# Fitting a nanobody to a phosphate transport regulator

The target is a phosphate transport regulator from Candidatus Methylomirabilis limnetica, or possibly one domain of it.

Target sequence: MGRSDGVCRRISREMVALILASAEQVVKAIGDLPRFVGVEEICVEINRLENEADDLYRRAIAGLFEGEQPILEVTKWKEIYELLEGVTDRCEDVANVVETIVLKHA

The binder is a 117-residue nanobody, numbered sequentially along its chain rather than by an antibody scheme.

Starting design: EVQLVESGGGLVQPGGSLRLSCAASGGTSSIKLIGWFRQAPGKEREFVAAIVRRNGITAYADSVKGRFTISADNSKNTAYLQMNSLKPEDTAVYYCAKIQYLRVADWGQGTLVTVSS

Co-folded model of the target and the binder:
């Protein structure tokens, strides 16, 4: 199914774009740690990106089971989507750790 | 909105131990970072400990590090503060808190801990 492969690749690219944006916010948060400035806004943005990634993930998973794709293709893309969504979760974990650092020094 | 209920406070002698519990209910899926604060009479409320629910990473105020341990049981939506080697300076009302974006979004009602001979 060449058409379904194209949709899955596009969705994966969208998820990767959200990962990149989240990682850029993590870099800002770490860079701003010595000053403890702007961390609240960075955490808000990371949370927004994580919610967007979660929503995309859920819709992508639902779409896999709505088609007539071979089970091996469904399994492949499900694993790929799970891994990609997991990366955005890791970015949020870093943000939460940064919060604990700020709280300790406040 | 999340409801937080603390329990386990009481009177204990110096050097003793006490375990506080914080039961969460309501929209508990929104809780990413949960912590304990305390307020002694005449003092400002101060940070004690926090735990990241998903990965268990913790942070402690210097004054309690090595003596207090925060933990969470996500299946019970409950956080715990094990307090060992208690000192009179630990006397305070202890509050459980949901922390979001470096602010406390929800407070518990508090539980009194008194460390005294």
């Amino acid at each position: 199914m060449g058409r379904s492969d194209g949709v899955c690749r596009r969705i994966s690219r969208e998820m990767v774009a959200l990962i990149l944006a989240s990682a850029e916010q993590v870099v800002k948060a770490i860079g701003d740690l010595p000053r403890f400035v702007g961390v609240e806004e960075i955490c808000v943005e990371i949370n927004r990106l994580e919610n967007e990634a979660d929503d995309l993930y859920r819709r992508a998973i639902a779409g896999l089971f709505e088609g007539e794709q071979p089970i091996l293709e469904v399994t492949k893309w499900k694993e790929i989507y799970e891994l990609l969504e997991g990366v955005t979760d890791r970015c949020e974990d870093v943000a939460n750790v940064v919060e604990t650092i700020v709280l300790k020094h406040a | 909105e999340v409801q937080l209920v603390e329990s386990g406070g009481g009177l204990v002698q110096p050097g003793g131990s006490l375990r506080l519990s914080c039961a969460a209910s309501g929209g508990t899926s929104s809780i990413k970072l949960i912590g304990w604060f305390r307020q002694a009479p005449g003092k400002e409320r101060e940070f004690v400990a926090a735990i990241v629910r998903r990965n268990g990473i913790t942070a402690y105020a210097d004054s309690v590090k090595g003596r207090f341990t925060i933990s969470a049981d996500n299946s019970k939506n409950t956080a715990y503060l094990q307090m060992n080697s208690l000192k009179p300076e630990d006397t305070a009302v202890y509050y459980c808190a949901k922390i979001q974006y470096l602010r406390v979004a929800d407070w518990g009602q508090g539980t009194l801990v008194t460390v005294s001979s």

The site is helical, spanning the target's V39 to N47 and D89 to K104, and mixes acidic with hydrophobic side chains. All structures and outcomes here are computed, not measured. Each variant makes substitutions in the binder and is compared with the baseline, the best design so far.

## Position 101 and the CDR2 loop

How would you classify R to V at position 54 with Y to F at position 101: affinity-enhancing, affinity-reducing or neutral?

Result: Affinity-reducing, as predicted. In CDR2, R54 forms salt bridges with the target's D89, E92 and D93 and hydrogen-bonds to D89's backbone, none of which valine can do. In CDR3, Y101 rests on the target's C43, V44 and N47, hydrogen-bonding to N47. The variant cannot be placed reliably, so its new contacts are unknown.

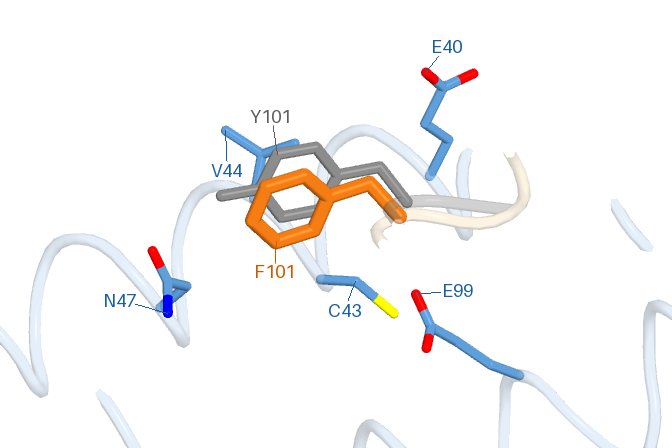
Y to F at position 101 near the target's C43, V44 and N47, with the old side chain gray, the new orange and target residues blue. In every panel, a dashed line is a polar contact in that particular model; the description keeps to bonds found in a majority of the models.

Claim: N to K at position 55 with Y to R at position 101 makes a better binder. Agree or disagree?

Result: Disagree; predicted binding is worse. N55 in CDR2 only grazes the target's D93. No dependable pose emerges, but charged arginine may suit the target's C43 and V44 less than a ring does.

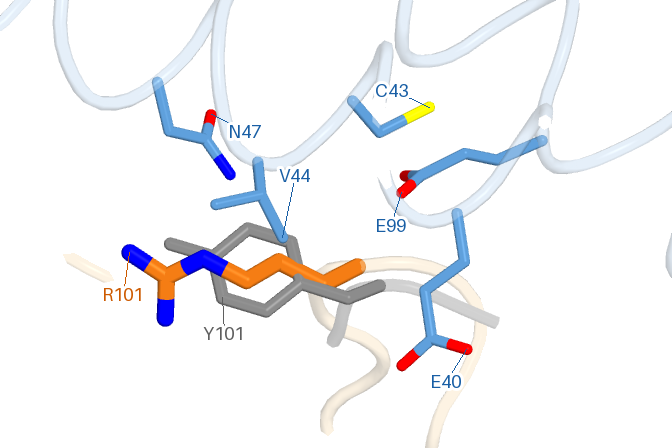
Y to R at position 101 near the target's C43, V44 and N47.

What do L to D at position 33, I to L at position 57 and Y to H at position 101 do to binding?

Result: They greatly weaken predicted binding. L33 in CDR1 lies against the target's E99 and T100, and I57 in CDR2 against its V97. The pose is uncertain, though aspartate beside the target's E99 could plausibly be repelled.

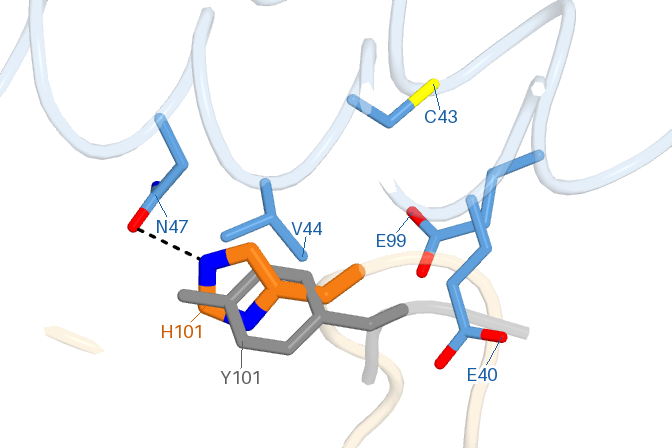
Y to H at position 101 near the target's C43, V44 and N47.

If we swap in R to L at position 54 and Y to F at position 101, does the binder hold on differently?

Result: Yes, it is predicted to lose hold, and its placement is unclear. Leucine, like valine, offers the target's acidic cluster no charge. Neither pairing isolates the effect of F101.

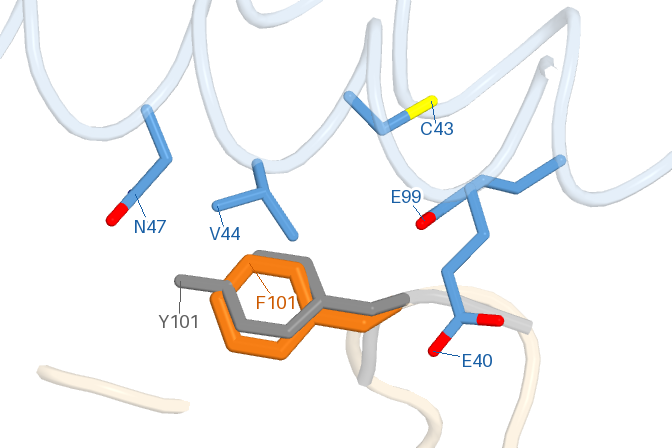
Y to F at position 101 near the target's C43, V44 and N47.

Say we engineer R to L at position 54, Q to E at position 100 and L to P at position 102. Gain, loss or no real change?

Result: A large predicted loss, without a trustworthy pose. In CDR3, Q100 brushes the target's E99, while L102 contacts its V39, E40, E99 and V102 and makes a backbone hydrogen bond to E99. Proline cannot donate such a bond, glutamate adds like charge, and R54's salt bridges go too.

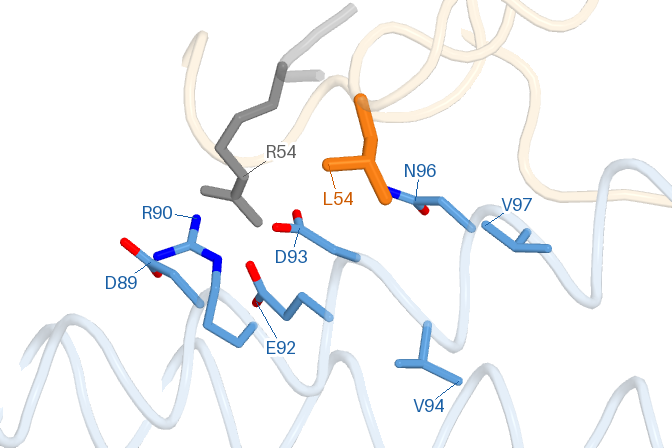
R to L at position 54 near the target's D89, E92 and D93.

Are I to F at position 57 and Y to M at position 101 predicted to strengthen or weaken binding?

Result: Neither; predicted binding stays about the same. F57 extends from the target's V97 to its T100 and I101. M101 keeps the target's V44, N47 and a backbone bond to E99, but loses C43 and the N47 hydrogen bond. Gains may offset losses, and the starting design remains the baseline.

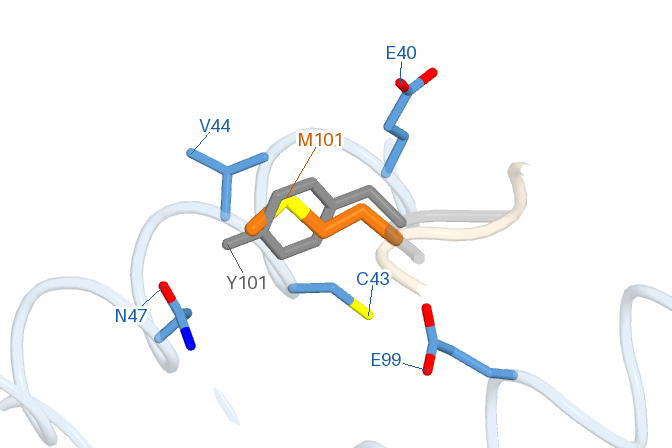
Y to M at position 101 near the target's C43, V44 and N47.

## Position 102 and the acidic cluster

How would you classify K to L at position 32 with L to K at position 102: enhancing, reducing or neutral?

Result: Strongly affinity-reducing in the prediction. K32 in CDR1 gives up its salt bridge with the target's E92, and lysine brings charge toward the target's hydrophobic V39 and V102. With the pose unresolved, either could be responsible.

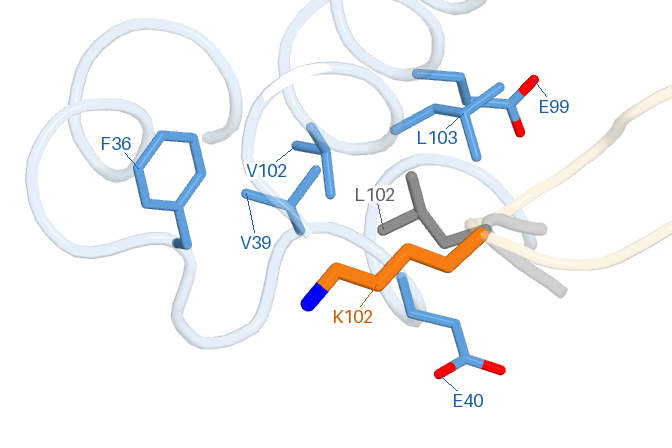
L to K at position 102 near the target's V39, E99 and V102.

Claim: V to L at position 52, R to W at position 54 and L to Y at position 102 improve binding. Agree or disagree?

Result: Disagree; predicted binding is much worse. V52 in CDR2 sits against the target's N96. Every replacement is larger and R54's charge disappears, so crowding and lost salt bridges are both candidates, with no reliable structure to check.

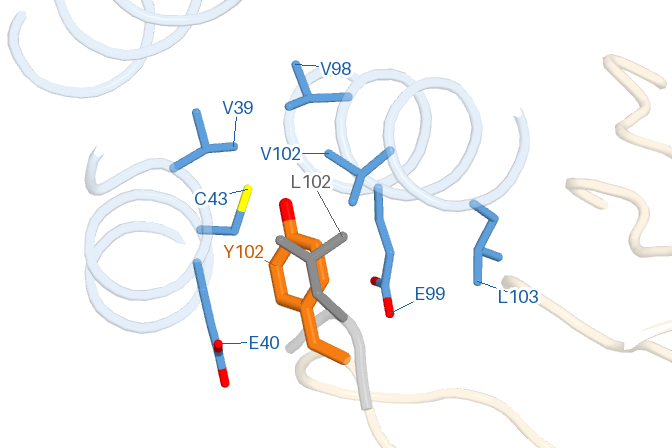
L to Y at position 102 near the target's V39, E99 and V102.

What do R to V at position 54 and L to S at position 102 do to binding?

Result: They sharply weaken predicted binding and leave the pose uncertain. Valine again removes the charge facing the target's acids, while serine offers little surface to its V102.

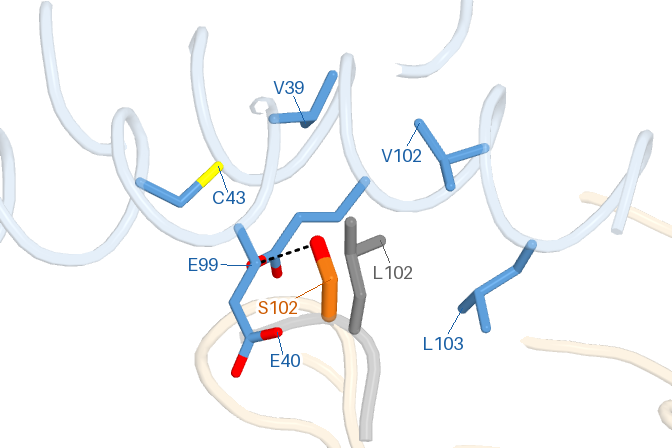
L to S at position 102 near the target's V39, E99 and V102.

## The middle of the site

If we swap in A to S at position 50 and V to D at position 52, does the binder hold on differently?

Result: Yes, its predicted hold is far weaker. A50 in CDR2 only skims the target's T100. No convincing pose forms, perhaps because aspartate brings negative charge against the target's N96, on an already acidic helix.

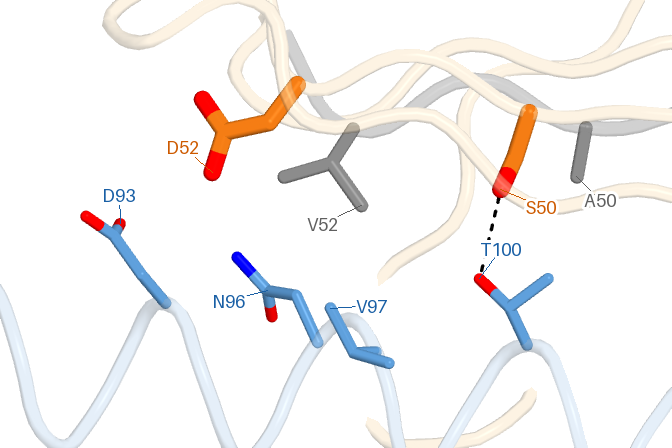
V to D at position 52 and A to S at position 50 near the target's N96, V97 and T100.

Say we engineer N to I at position 55 and I to V at position 99. Gain, loss or no real change?

Result: A large predicted gain, and both substitutions enter the baseline. I55 settles against the target's D93, which asparagine hardly reached. V99 in CDR3 keeps isoleucine's contact with the target's L103, and the binder's V52 now also meets the target's V97. Closer packing may explain the gain, but neither substitution is tested alone.

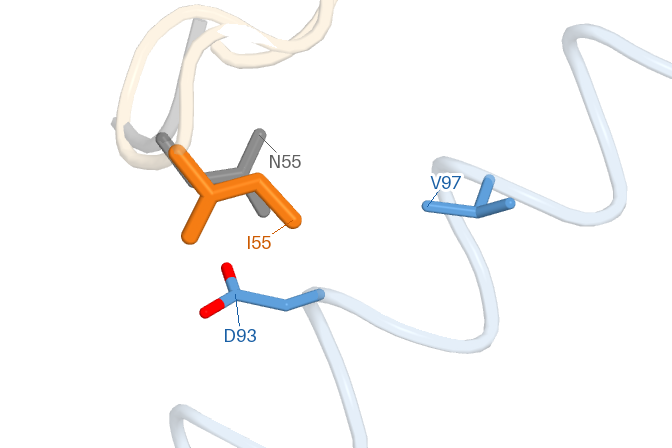
N to I at position 55 near the target's D93 and V97.

## CDR3 and its supporting loops

Are R to K at position 54 and Y to W at position 101 predicted to strengthen or weaken binding?

Result: Predicted to weaken it greatly. K54 keeps salt bridges with the target's D89 and D93, but loses E92 and the bond to D89's backbone. W101 loses the target's C43 and the N47 hydrogen bond. The methionine variant tolerated those latter losses, which points toward tryptophan's bulk or the absence of arginine's broad, forked tip.

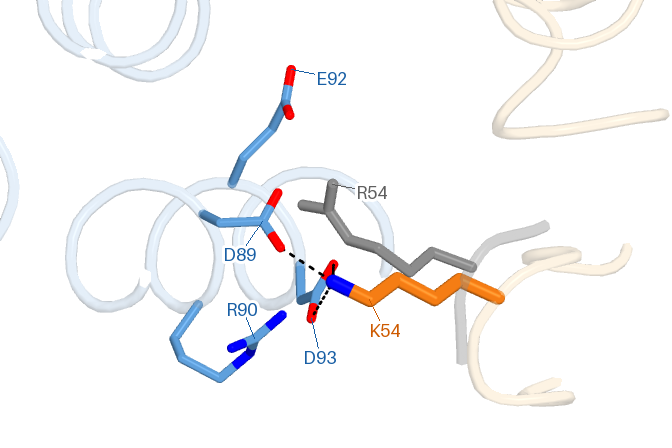
R to K at position 54 near the target's D89, E92 and D93.

How would you classify Y to L at position 101, L to R at position 102 and R to H at position 103: enhancing, reducing or neutral?

Result: Affinity-reducing, by prediction. L101 and R102 touch only the target's V44, and both backbone bonds to its E99 vanish. H103 drops the salt bridge R103 makes with the target's E40. A new backbone bond from the binder's Y60 to the target's K104 apparently cannot compensate.

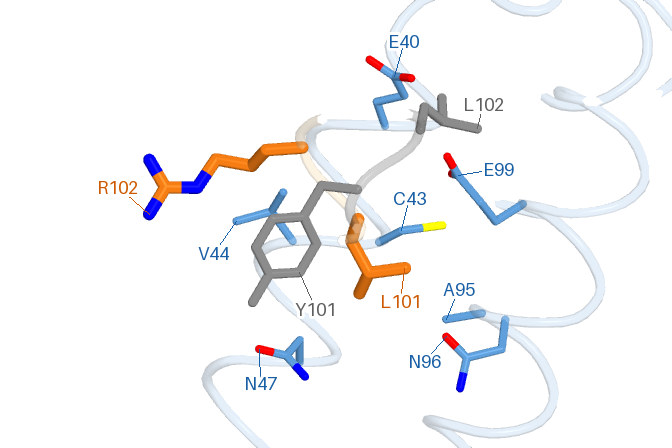
Y to L at position 101 and L to R at position 102 near the target's E40, V44 and E99.

Claim: L to F at position 33, Y to R at position 101 and L to I at position 102 improve binding. Agree or disagree?

Result: Disagree; predicted binding is far worse, with no settled pose. Arginine again replaces the ring on the target's C43 and V44, and phenylalanine might crowd its E99 and T100.

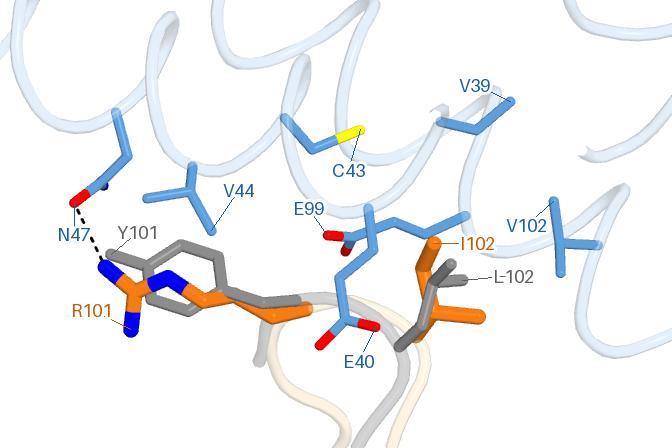
L to I at position 102 and Y to R at position 101 near the target's C43, V44, E99 and V102.

What do L to I at position 33 and Y to F at position 101 do to binding?

Result: They strengthen predicted binding, and both join the baseline. I33 adds the target's N96 to its contacts with E99 and T100. F101 keeps tyrosine's packing and backbone bond, so the hydroxyl's bond to the target's N47 looks dispensable. The earlier F101 losses may therefore reflect the removal of R54.

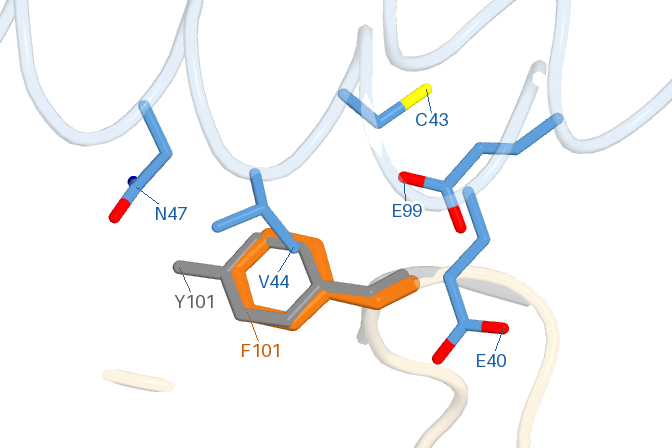
Y to F at position 101 near the target's C43, V44 and N47.

If we swap in V to L at position 52 and R to N at position 54, does the binder hold on differently?

Result: Yes, predicted hold drops steeply and the pose becomes unreliable. Asparagine is polar but cannot form salt bridges, and leucine may overfill the space beside the target's N96 and V97.

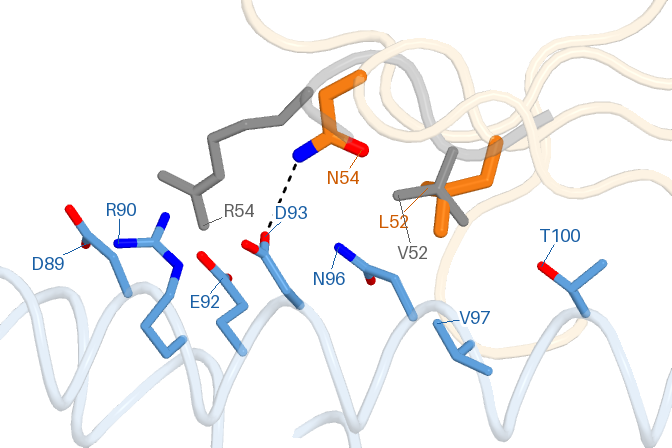
R to N at position 54 and V to L at position 52 near the target's D89, E92, D93 and N96.

Say we engineer I to V at position 57, L to T at position 102 and R to K at position 103. Gain, loss or no real change?

Result: A predicted gain, and all three carry forward. V57 still meets the target's V97. T102 gives up the target's V39 and E40 but keeps V102 and the backbone bond to E99. K103 retains the salt bridge with the target's E40 and also packs against it. These contacts do not clearly explain the gain.

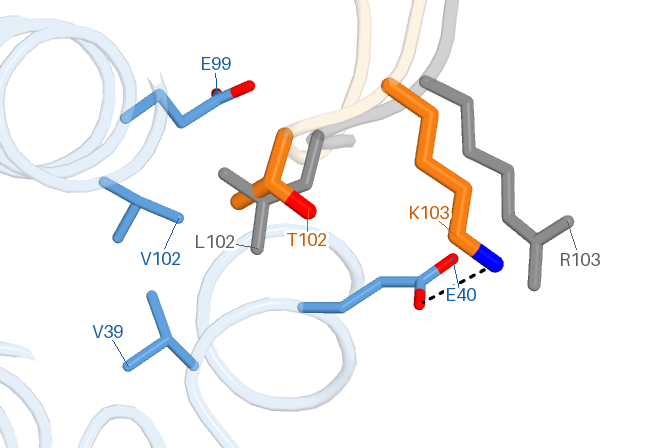
L to T at position 102 and R to K at position 103 near the target's V39, E40, E99 and V102.

## What this target wants

The best design overall carries I33, I55, V57, V99, F101, T102 and K103. Its modelled interface is confident, and its predicted binding is far better than the start's.

Final design: EVQLVESGGGLVQPGGSLRLSCAASGGTSSIKIIGWFRQAPGKEREFVAAIVRRIGVTAYADSVKGRFTISADNSKNTAYLQMNSLKPEDTAVYYCAKVQFTKVADWGQGTLVTVSS

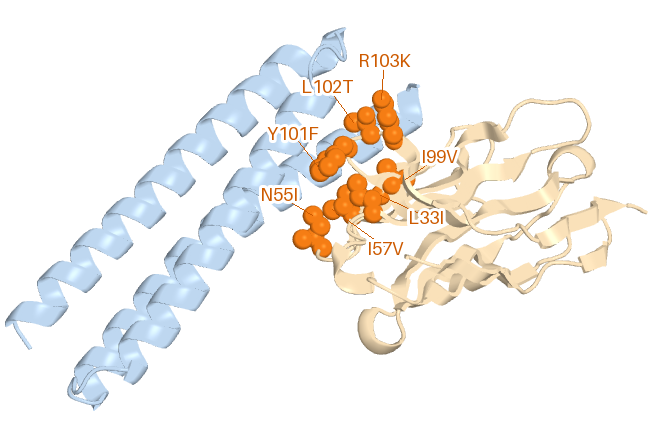
The final complex, with the target pale blue, the binder pale orange and changed side chains as orange spheres.

The predictions favor arginine at binder position 54, facing the target's D89, E92 and D93. Every variant replacing it fares worse, although each carries other substitutions too. They also favor compact hydrophobic residues at binder positions 33, 52, 55, 57 and 99, along the target's helix from D93 to L103.

In CDR3, the favored arrangement is a phenyl ring at 101 over the target's C43 and V44, threonine at 102, backbone bonds from both to the target's E99, and a positive charge at 103 for its E40. In the framework, F47 lies against the target's L103 and K104, and D62 pairs with that lysine, though neither is varied.

The predictions argue against adding acids at binder positions 33, 52 or 100, enlarging position 52, placing positive charges at 101 or 102, or putting proline at 102. All of these come from combined substitutions, so each is a caution rather than a rule.